Researcher: The target is a putative restriction endonuclease domain-containing protein from Cyanophyceae.

Target sequence: MAFWGCHVLKCKVLLRDSTFLIFKVLEREIERLQLDWQVMPATVGIRTDKAKSRIPNLMILTAEQCQEIRNMTTAVIEFPPLLVVEIVSPGNADDDYRYKRSEYAVRGIPEYWIIDPMSLKISVLTLISGFYELAEFNQEDRIISVTFPDLKLTPQMVFE

Starting minibinder sequence: SDEEIIQEQAKELKQHMKNENFTLRVYFNANQLLLDNPKDKDAQNLKDLVYKVLNGEDDEDDFVQIVKHFKKLKKKYPDNPYIKLLTELLSFI

Backbone model:
């Protein structure tokens, strides 16, 4: 009975959206570093082209950026967040790895995370001279983030 | 009756909150509402109850209490931007 219950819980984690776990991890690190940033779930779009926007799973905004959007009548920001997190949906990986990668780079977003539960990989893309440089992490690899250099997070912690 | 309506809304809320992203959006807006009104007990209870749901620690009564707290907050703060966002998310309430 106990082993069967534990087995079911692990399977559920593999089938679940990791958004809340990532949200907590980022909020805790922001708090530890005493930063005035906020982790915002999918509620506001990011302008990526004149008539185009994207709503990421999570984004990180400064307190000043949060204040700017507080009373906006539109739900689309015209400035780059500090960091964007996307979680890959089955059968739609090209959207995250190719199209959003290009769009977010043009927007000037300094760091972009791709959480891929199908491949059990996390990619961290860092904007350098207008292009994303991708670092891929799996299993017990410690994720390397320029935004959070001391962050202690592994893909294993996210996907198990 | 009013209680029957609340019970039906709580059942519908429970179904929506099976979606983690939906529940996280409710939590975020409830937290922002609390930051705007830090001594409001309904805002504090709403935030804490939604967090309990996110952690998978909820029981059936928790959804009834979420509905009740939100209805009170909607009346108290109709112009608060996070109440407006919550009203859109929780349009069935």
């Amino acid at each position: 009975m106990a082993f069967w219950g534990c087995h079911v819980l692990k399977c559920k984690v593999l089938l679940r959206d990791s958004t809340f776990l990532i949200f907590k991890v980022l909020e805790r690190e922001i708090e530890r570093l005493q930063l005035d940033w906020q982790v915002m779930p999918a509620t506001v779009g990011i302008r990526t082209d004149k008539a185009k926007s994207r709503i990421p799973n999570l984004m990180i905004l400064t307190a000043e950026q949060c204040q700017e959007i507080r009373n906006m009548t539109t739900a689309v920001i015209e400035f780059p967040p500090l960091l964007v997190v996307e979680i890959v949906s089955p059968g739609n990986a090209d959207d995250d790895y190719r199209y959003k990668r290009s769009e977010y780079a043009v927007r000037g977003i300094p760091e972009y995370w791709i959480i891929d539960p199908m491949s059990l990989k996390i990619s961290v893309l860092t904007l350098i001279s207008g292009f994303y440089e991708l670092a891929e992490f799996n299993q017990e690899d410690r994720i390397i983030s320029v935004t959070f250099p001391d962050l202690k997070l592994t893909p294993q912690m996210v996907f198990e | 009756s009013d209680e029957e309506i609340i019970q039906e809304q709580a059942k519908e809320l429970k179904q929506h909150m099976k979606n983690e992203n939906f529940t996280l959006r409710v939590y975020f807006n409830a937290n922002q509402l609390l930051l705007d009104n830090p001594k409001d007990k309904d805002a504090q209870n709403l935030k804490d109850l939604v967090y309990k749901v996110l952690n998978g620690e909820d029981d059936e009564d928790d959804f009834v209490q979420i509905v009740k707290h939100f209805k009170k907050l909607k009346k108290k703060y109709p112009d608060n931007p996070y109440i407006k966002l919550l009203t859109e998310l929780l349009s069935f309430i």

Modeller: All structures and binding effects here are computed, not measured.

Researcher: The first step combines p.Phe28Asp and p.Tyr51Gln. On binder helix 2, Phe28 lies against target Val39, Met40 and Pro41; on helix 3, Tyr51 meets target Phe20. What is the expected affinity change?

Modeller: A large decrease, so the starting design remains the reference, our best so far. The variant cannot be placed reliably on the target. Replacing aromatic rings with polar groups probably costs hydrophobic contact, but this step cannot apportion the loss.

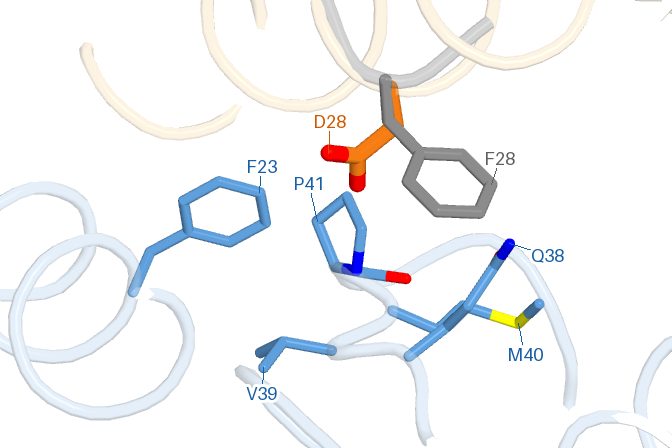
Binder p.Phe28Asp, overlaid on the earlier pose, with the old side chain gray, the new one orange, and target Phe23 and Gln38 to Pro41 blue. Dashes in these pictures mark polar contacts in a single prediction; the text follows the consensus of the predictions, so the two can differ.

Researcher: Asn55, on binder helix 3, rests against target Phe20. Does p.Asn55Glu make the binder stick better?

Modeller: Yes, predicted binding improves, and this becomes the reference. Glu55 keeps that contact and forms a salt bridge with target Lys24, which probably explains the gain.

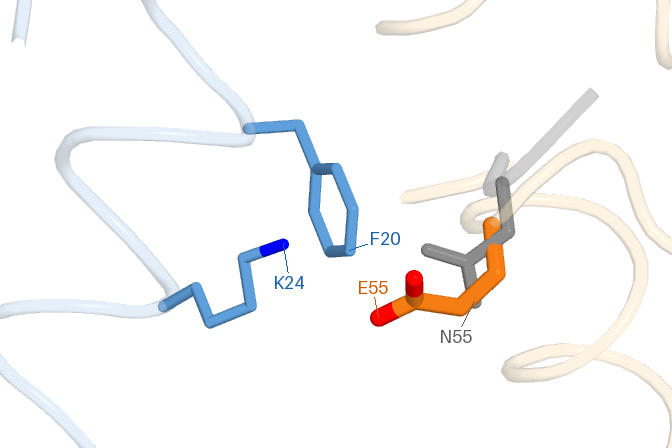
Binder p.Asn55Glu beside target Phe20 and Lys24.

Researcher: Arg25, on binder helix 2, contacts target Pro41 and Thr43. Does p.Arg25Gln give better affinity than the reference has?

Modeller: Yes, better predicted affinity, so it is carried forward. Gln25 keeps those contacts and hydrogen-bonds to the backbone of target Ala42, as arginine does in the starting design. A shorter, neutral side chain may fit this loop more comfortably.

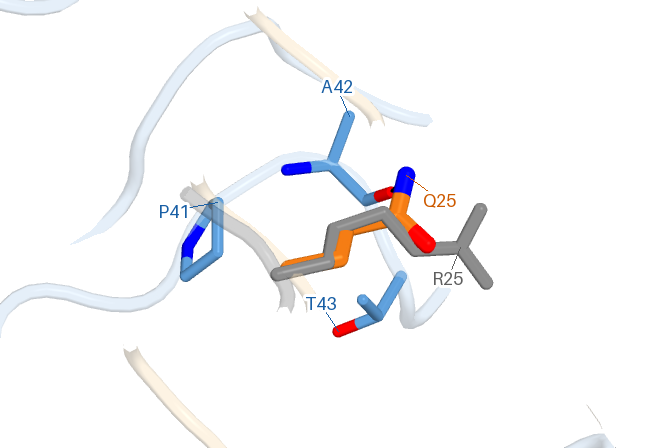
Binder p.Arg25Gln beside target Pro41, Ala42 and Thr43.

Researcher: Take p.Tyr51Gln alone, replacing the binder ring next to target Phe20. Is it beneficial, detrimental or neutral?

Modeller: Strongly detrimental in the prediction. Gln51 only grazes target Lys24, and binder Glu20 loses its hydrogen bond to the Phe20 backbone. The tyrosine, which stays, seems to help seat the binder on this target helix.

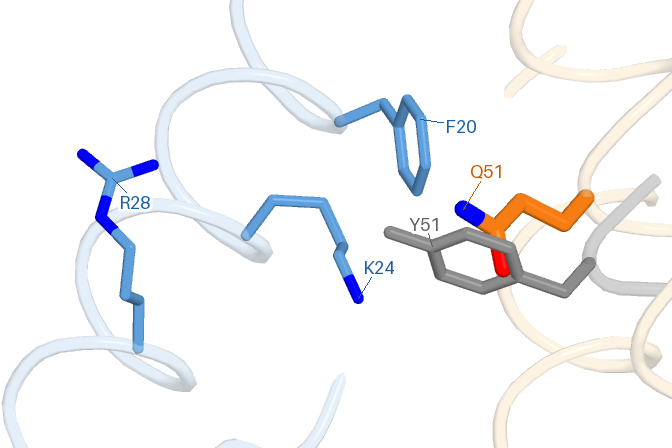
Binder p.Tyr51Gln with target Phe20, Lys24 and Arg28.

Researcher: Next come p.Glu20Asp and p.Phe28Val, on binder helix 2. Glu20 touches target Phe20 and bonds to its backbone, near the similarly charged Asp17; Phe28 covers target Val39 to Pro41. How is affinity expected to change?

Modeller: It falls sharply, and neither is kept. Asp20 turns to target Arg16, forming a salt bridge and a backbone hydrogen bond, while Val28 meets target Phe23, Met40 and Pro41. Aspartate may be too short to reach Phe20, though the substitutions are not separated here.

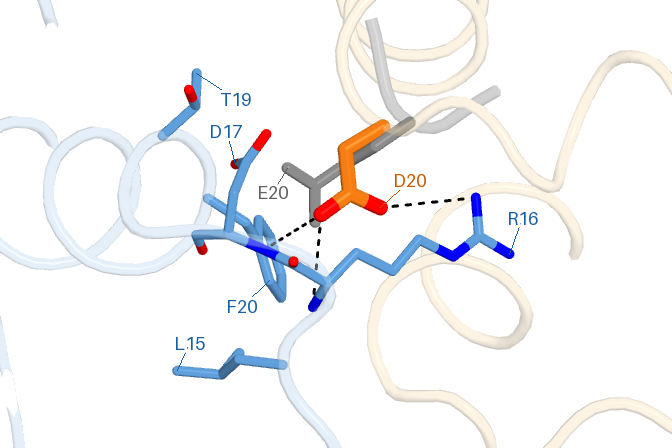
Binder p.Glu20Asp with target Arg16, Asp17 and Phe20.

Researcher: Tyr82, on binder helix 5, leans against target Arg70. Does p.Tyr82His tighten binding?

Modeller: No, predicted binding is much worse, so tyrosine stays. His82 hydrogen-bonds to Arg70, and binder Phe28 loses touch with target Val39. The new bond apparently cannot replace a broad aromatic surface against the arginine.

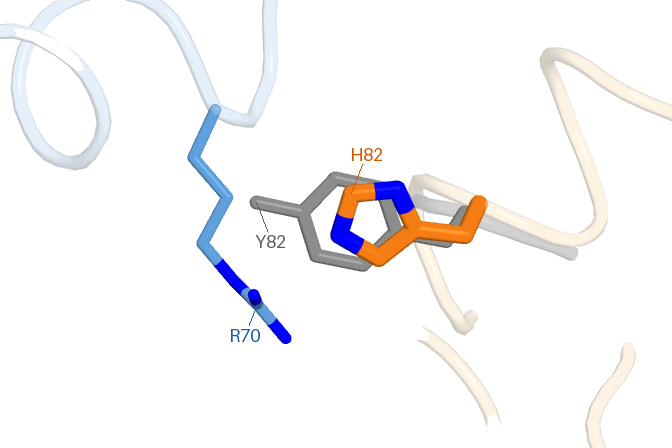
Binder p.Tyr82His beside target Arg70.

Researcher: Target Arg70 also forms a salt bridge with Asp36 on binder helix 2 and touches Pro81 on helix 5. Do p.Asp36Asn and p.Pro81Trp together beat the reference?

Modeller: No, computed affinity is poorer, and both are dropped. Trp81 reaches target Ile69 and Arg70, but Asn36 hardly meets Arg70, and binder Gln25 leaves target Thr43. Losing the charge pair may outweigh whatever the larger ring adds.

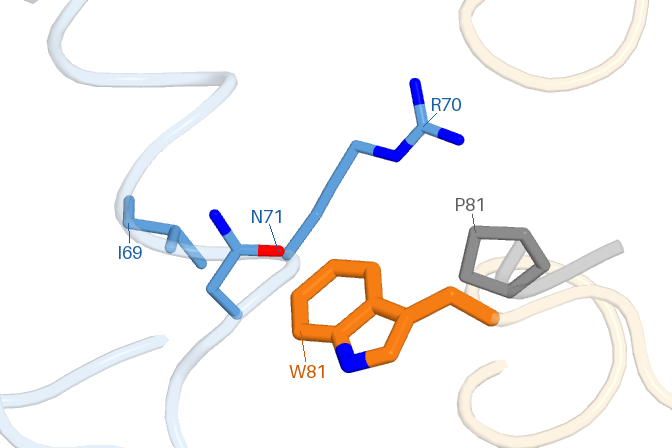
Binder p.Pro81Trp with target Ile69, Arg70 and Asn71.

Researcher: Gln32, on binder helix 2, hydrogen-bonds to target Gln38, while Leu85, on helix 5, has no lasting target contact. Is p.Gln32Met with p.Leu85Lys beneficial, detrimental or neutral?

Modeller: Beneficial, as modelled, and both enter the reference. Met32 lies against Gln38, and Lys85 brushes target Ile69, Arg70 and Met72, although binder Gln25 loses target Thr43. Methionine may cover the target strand better, or lysine may suit an exposed edge better than leucine; neither can take sole credit.

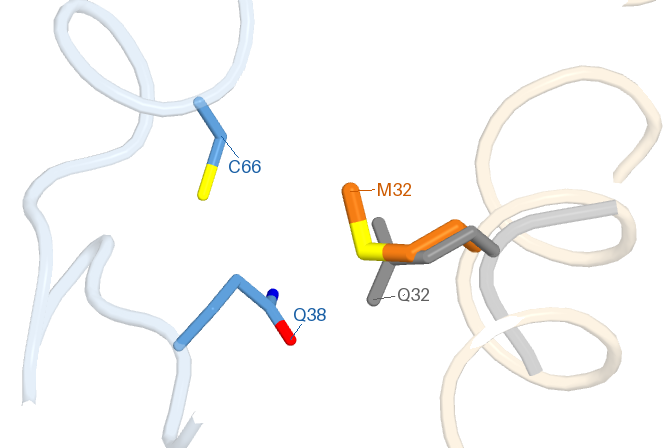
Binder p.Gln32Met with target Gln38 and Cys66.

Researcher: What affinity change is expected from p.Asp36Trp, replacing the binder's salt-bridge partner for target Arg70?

Modeller: A large decrease, so aspartate stays. Trp36 makes only glancing contact with Arg70. Together with the asparagine variant, this suggests that negative charge matters here and bulk is no replacement.

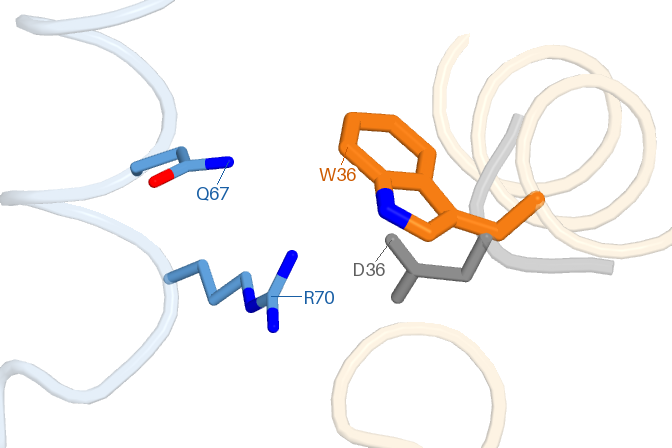
Binder p.Asp36Trp with target Gln67 and Arg70.

Researcher: Asn21, on binder helix 2, just skims target Pro41 and Ala42. Does p.Asn21Leu help the binder stick?

Modeller: No, predicted binding stays roughly where it is, and the reference is unchanged. Leu21 settles against Ala42, and binder Gln25 regains target Thr43, but this extra contact is apparently too modest to matter.

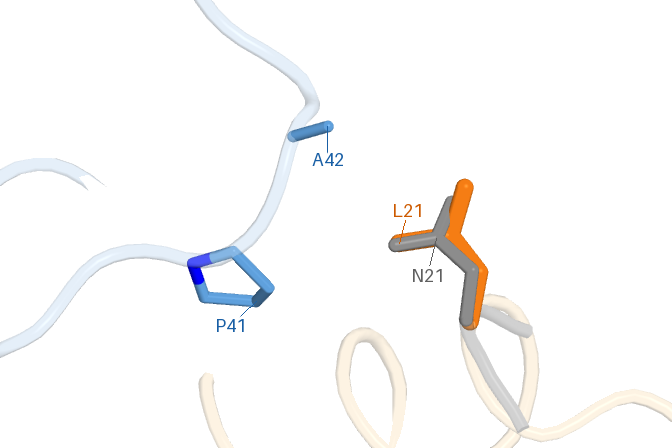
Binder p.Asn21Leu beside target Pro41 and Ala42.

Researcher: Leu24, on binder helix 2, nestles among target Thr19, Phe20, Phe23 and Pro41. Does p.Leu24Phe improve on the reference's affinity?

Modeller: No, predicted affinity is far poorer, so leucine stays. Phe24 keeps those neighbours and reaches target Leu58, but binder Glu20 lets go of target Phe20, and binder Phe28 trades target Val39 for Phe23. The larger ring probably pushes the surrounding interface out of place.

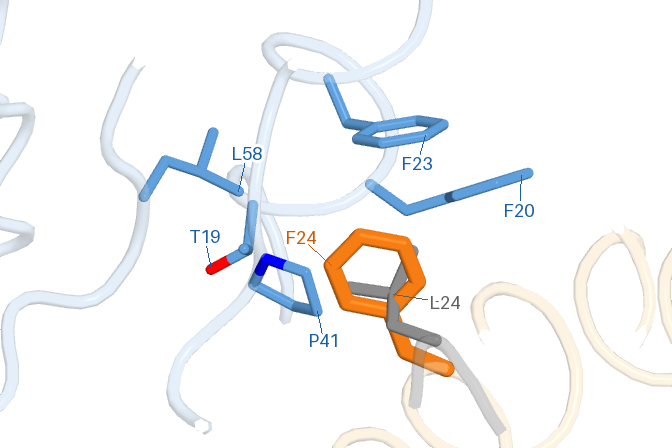
Binder p.Leu24Phe among target Thr19, Phe20, Phe23, Pro41 and Leu58.

Researcher: Now p.Leu24Glu, in that same pocket, comes with p.Leu54Lys on binder helix 3, where leucine touches target Phe20. Beneficial, detrimental or neutral?

Modeller: Predicted to be strongly detrimental, and neither is kept. No dependable bound arrangement emerges, so there are no new contacts to describe. Both put charges against hydrophobic surface, where shedding water is likely to be costly.

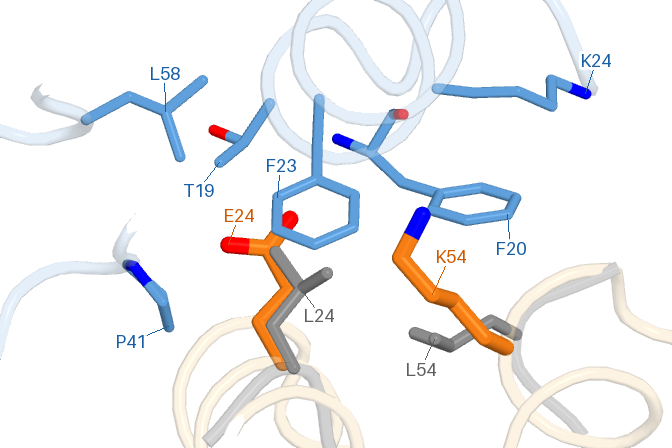
Binder p.Leu24Glu and p.Leu54Lys, overlaid on the earlier pose, with target Phe20, Phe23, Lys24 and Pro41.

Researcher: What is the expected affinity change for p.Phe28Ser, removing the binder ring from target Val39, Met40 and Pro41?

Modeller: None to speak of, and the reference keeps phenylalanine. Ser28 retains Pro41, while binder Gln25 gains target Thr43 and binder Met32 gains target Cys66, perhaps compensating. The ring appears dispensable, which points suspicion at p.Glu20Asp in the earlier pair, although valine need not behave like serine.

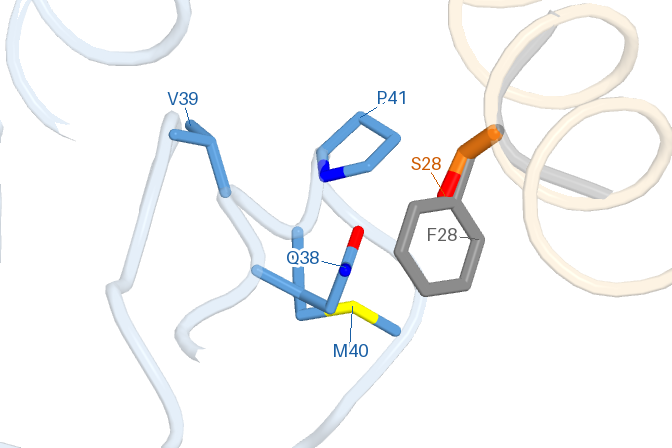
Binder p.Phe28Ser beside target Gln38, Val39, Met40 and Pro41.

Researcher: Back to binder Leu54, against target Phe20: does p.Leu54Gln strengthen binding?

Modeller: No, modelled binding is worse, so leucine stays. Gln54 still meets Phe20 and hydrogen-bonds to target Lys24. Among other shifts, however, Phe20 loses its contact with binder Tyr51 and its backbone bond to binder Glu20. A polar group seems to unsettle this hydrophobic cluster.

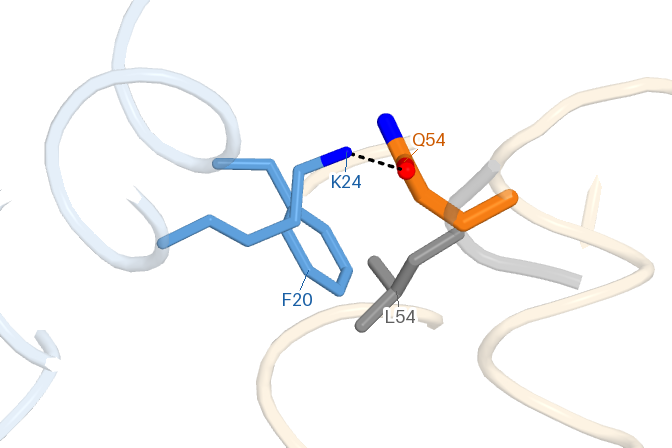
Binder p.Leu54Gln beside target Phe20 and Lys24.

Researcher: On binder helix 2, Gln25 hydrogen-bonds to the backbone of target Ala42, and Asn31 to target Gln38. Do p.Gln25Gly and p.Asn31Ser together give better affinity than the reference?

Modeller: No, poorer predicted affinity, and both are dropped. Gly25 scarcely reaches target Pro41, and Ser31 has no persistent partner. The lost hydrogen bonds could explain it, as could glycine's tendency to loosen a helix.

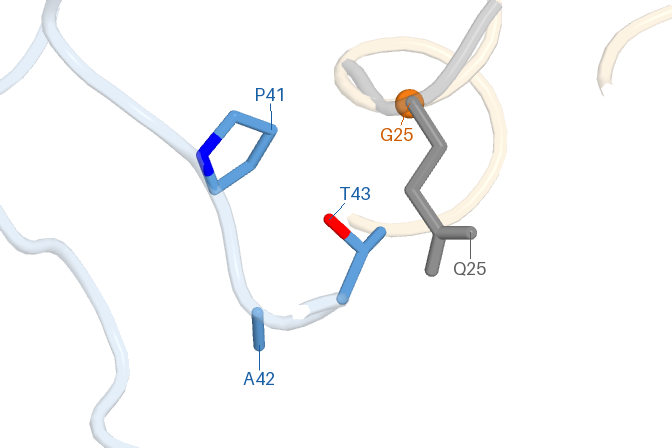
Binder p.Gln25Gly with target Pro41, Ala42 and Thr43.

Researcher: Consider p.Asn21Met with p.Asn31Lys. Binder Asn21 lightly touches target Pro41 and Ala42, and Asn31 bonds to target Gln38. Which label fits: beneficial, detrimental or neutral?

Modeller: Beneficial in the prediction, making this the reference. Met21 lies across target Pro41, Ala42 and Asn57. Lys31 keeps the Gln38 bond and adds a salt bridge with target Glu27, while binder Gln25 gains target Pro41 and Thr43. Longer reach may help at either position, but their shares are unresolved.

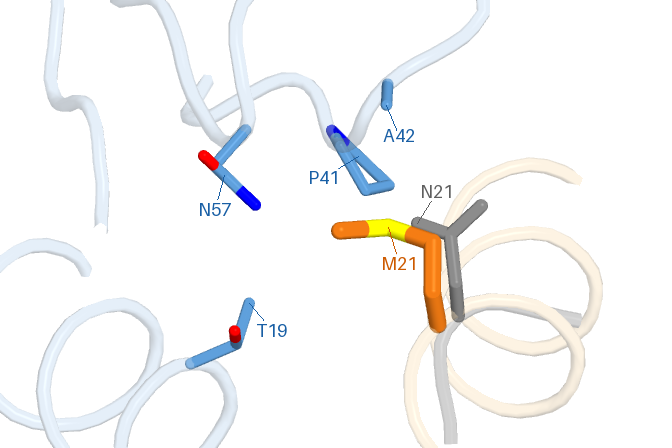
Binder p.Asn21Met with target Thr19, Pro41, Ala42 and Asn57.

Researcher: Binder Leu54 contacts target Phe20, and binder Tyr82 contacts target Arg70. What affinity change is expected from p.Leu54Pro with p.Tyr82Ala?

Modeller: A large decrease, so the reference stands. Pro54 still touches Phe20, but Ala82 is almost out of reach of Arg70. Proline may distort helix 3, and alanine removes the aromatic surface; either could contribute.

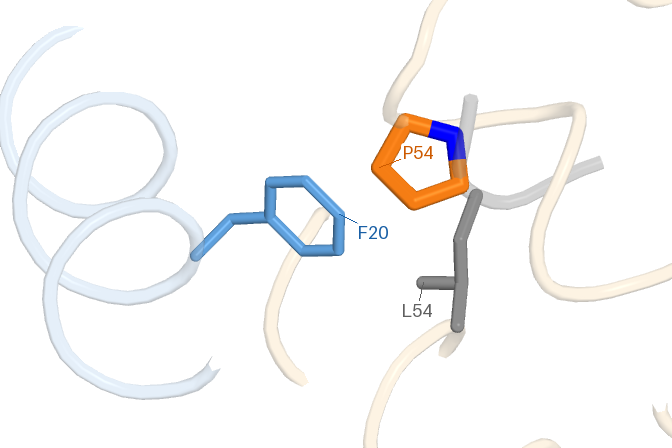
Binder p.Leu54Pro beside target Phe20.

Researcher: Which design ranks highest overall?

Modeller: The one carrying p.Asn21Met, p.Arg25Gln, p.Asn31Lys, p.Gln32Met, p.Asn55Glu and p.Leu85Lys. Its predicted binding is far better than the starting design's, and its interface is modelled with confidence.

Final sequence: SDEEIIQEQAKELKQHMKNEMFTLQVYFNAKMLLLDNPKDKDAQNLKDLVYKVLEGEDDEDDFVQIVKHFKKLKKKYPDNPYIKKLTELLSFI

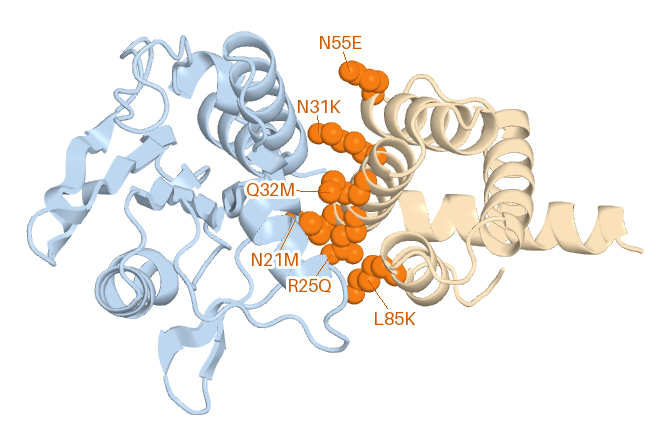
The whole final complex, with the target pale blue, the binder pale orange, and side chains that differ from the start as orange spheres.

Researcher: What does this target want from a binder?

Modeller: The predictions favor a snug hydrophobic fit around target Phe20 and Phe23, with binder leucines at 24 and 54 and an aromatic ring at 51. Binder Glu20 reaches the Phe20 backbone, a bond lost in several poorer variants. Glutamate is also favored at binder position 55, although its salt bridge to target Lys24 is absent from the final model. At target Arg70, the preference is for an acid at binder position 36 and tyrosine at 82.

Between those patches, the predictions favor long, flexible binder side chains: Gln25 to bond with the target backbone, Lys31 to pair with target Glu27, and methionines at 21 and 32 for surface contact, though the lysine and methionines are supported only by paired substitutions. Binder position 28 tolerates serine despite the ring's broad contact.

The computed results argue against extra bulk at binder position 24, charged or polar groups in place of the interface leucines, loss of the acid at 36, and smaller side chains at 51 or 82. Less certainly, they also disfavor shortening Glu20 or putting glycine or proline into the contacting helices.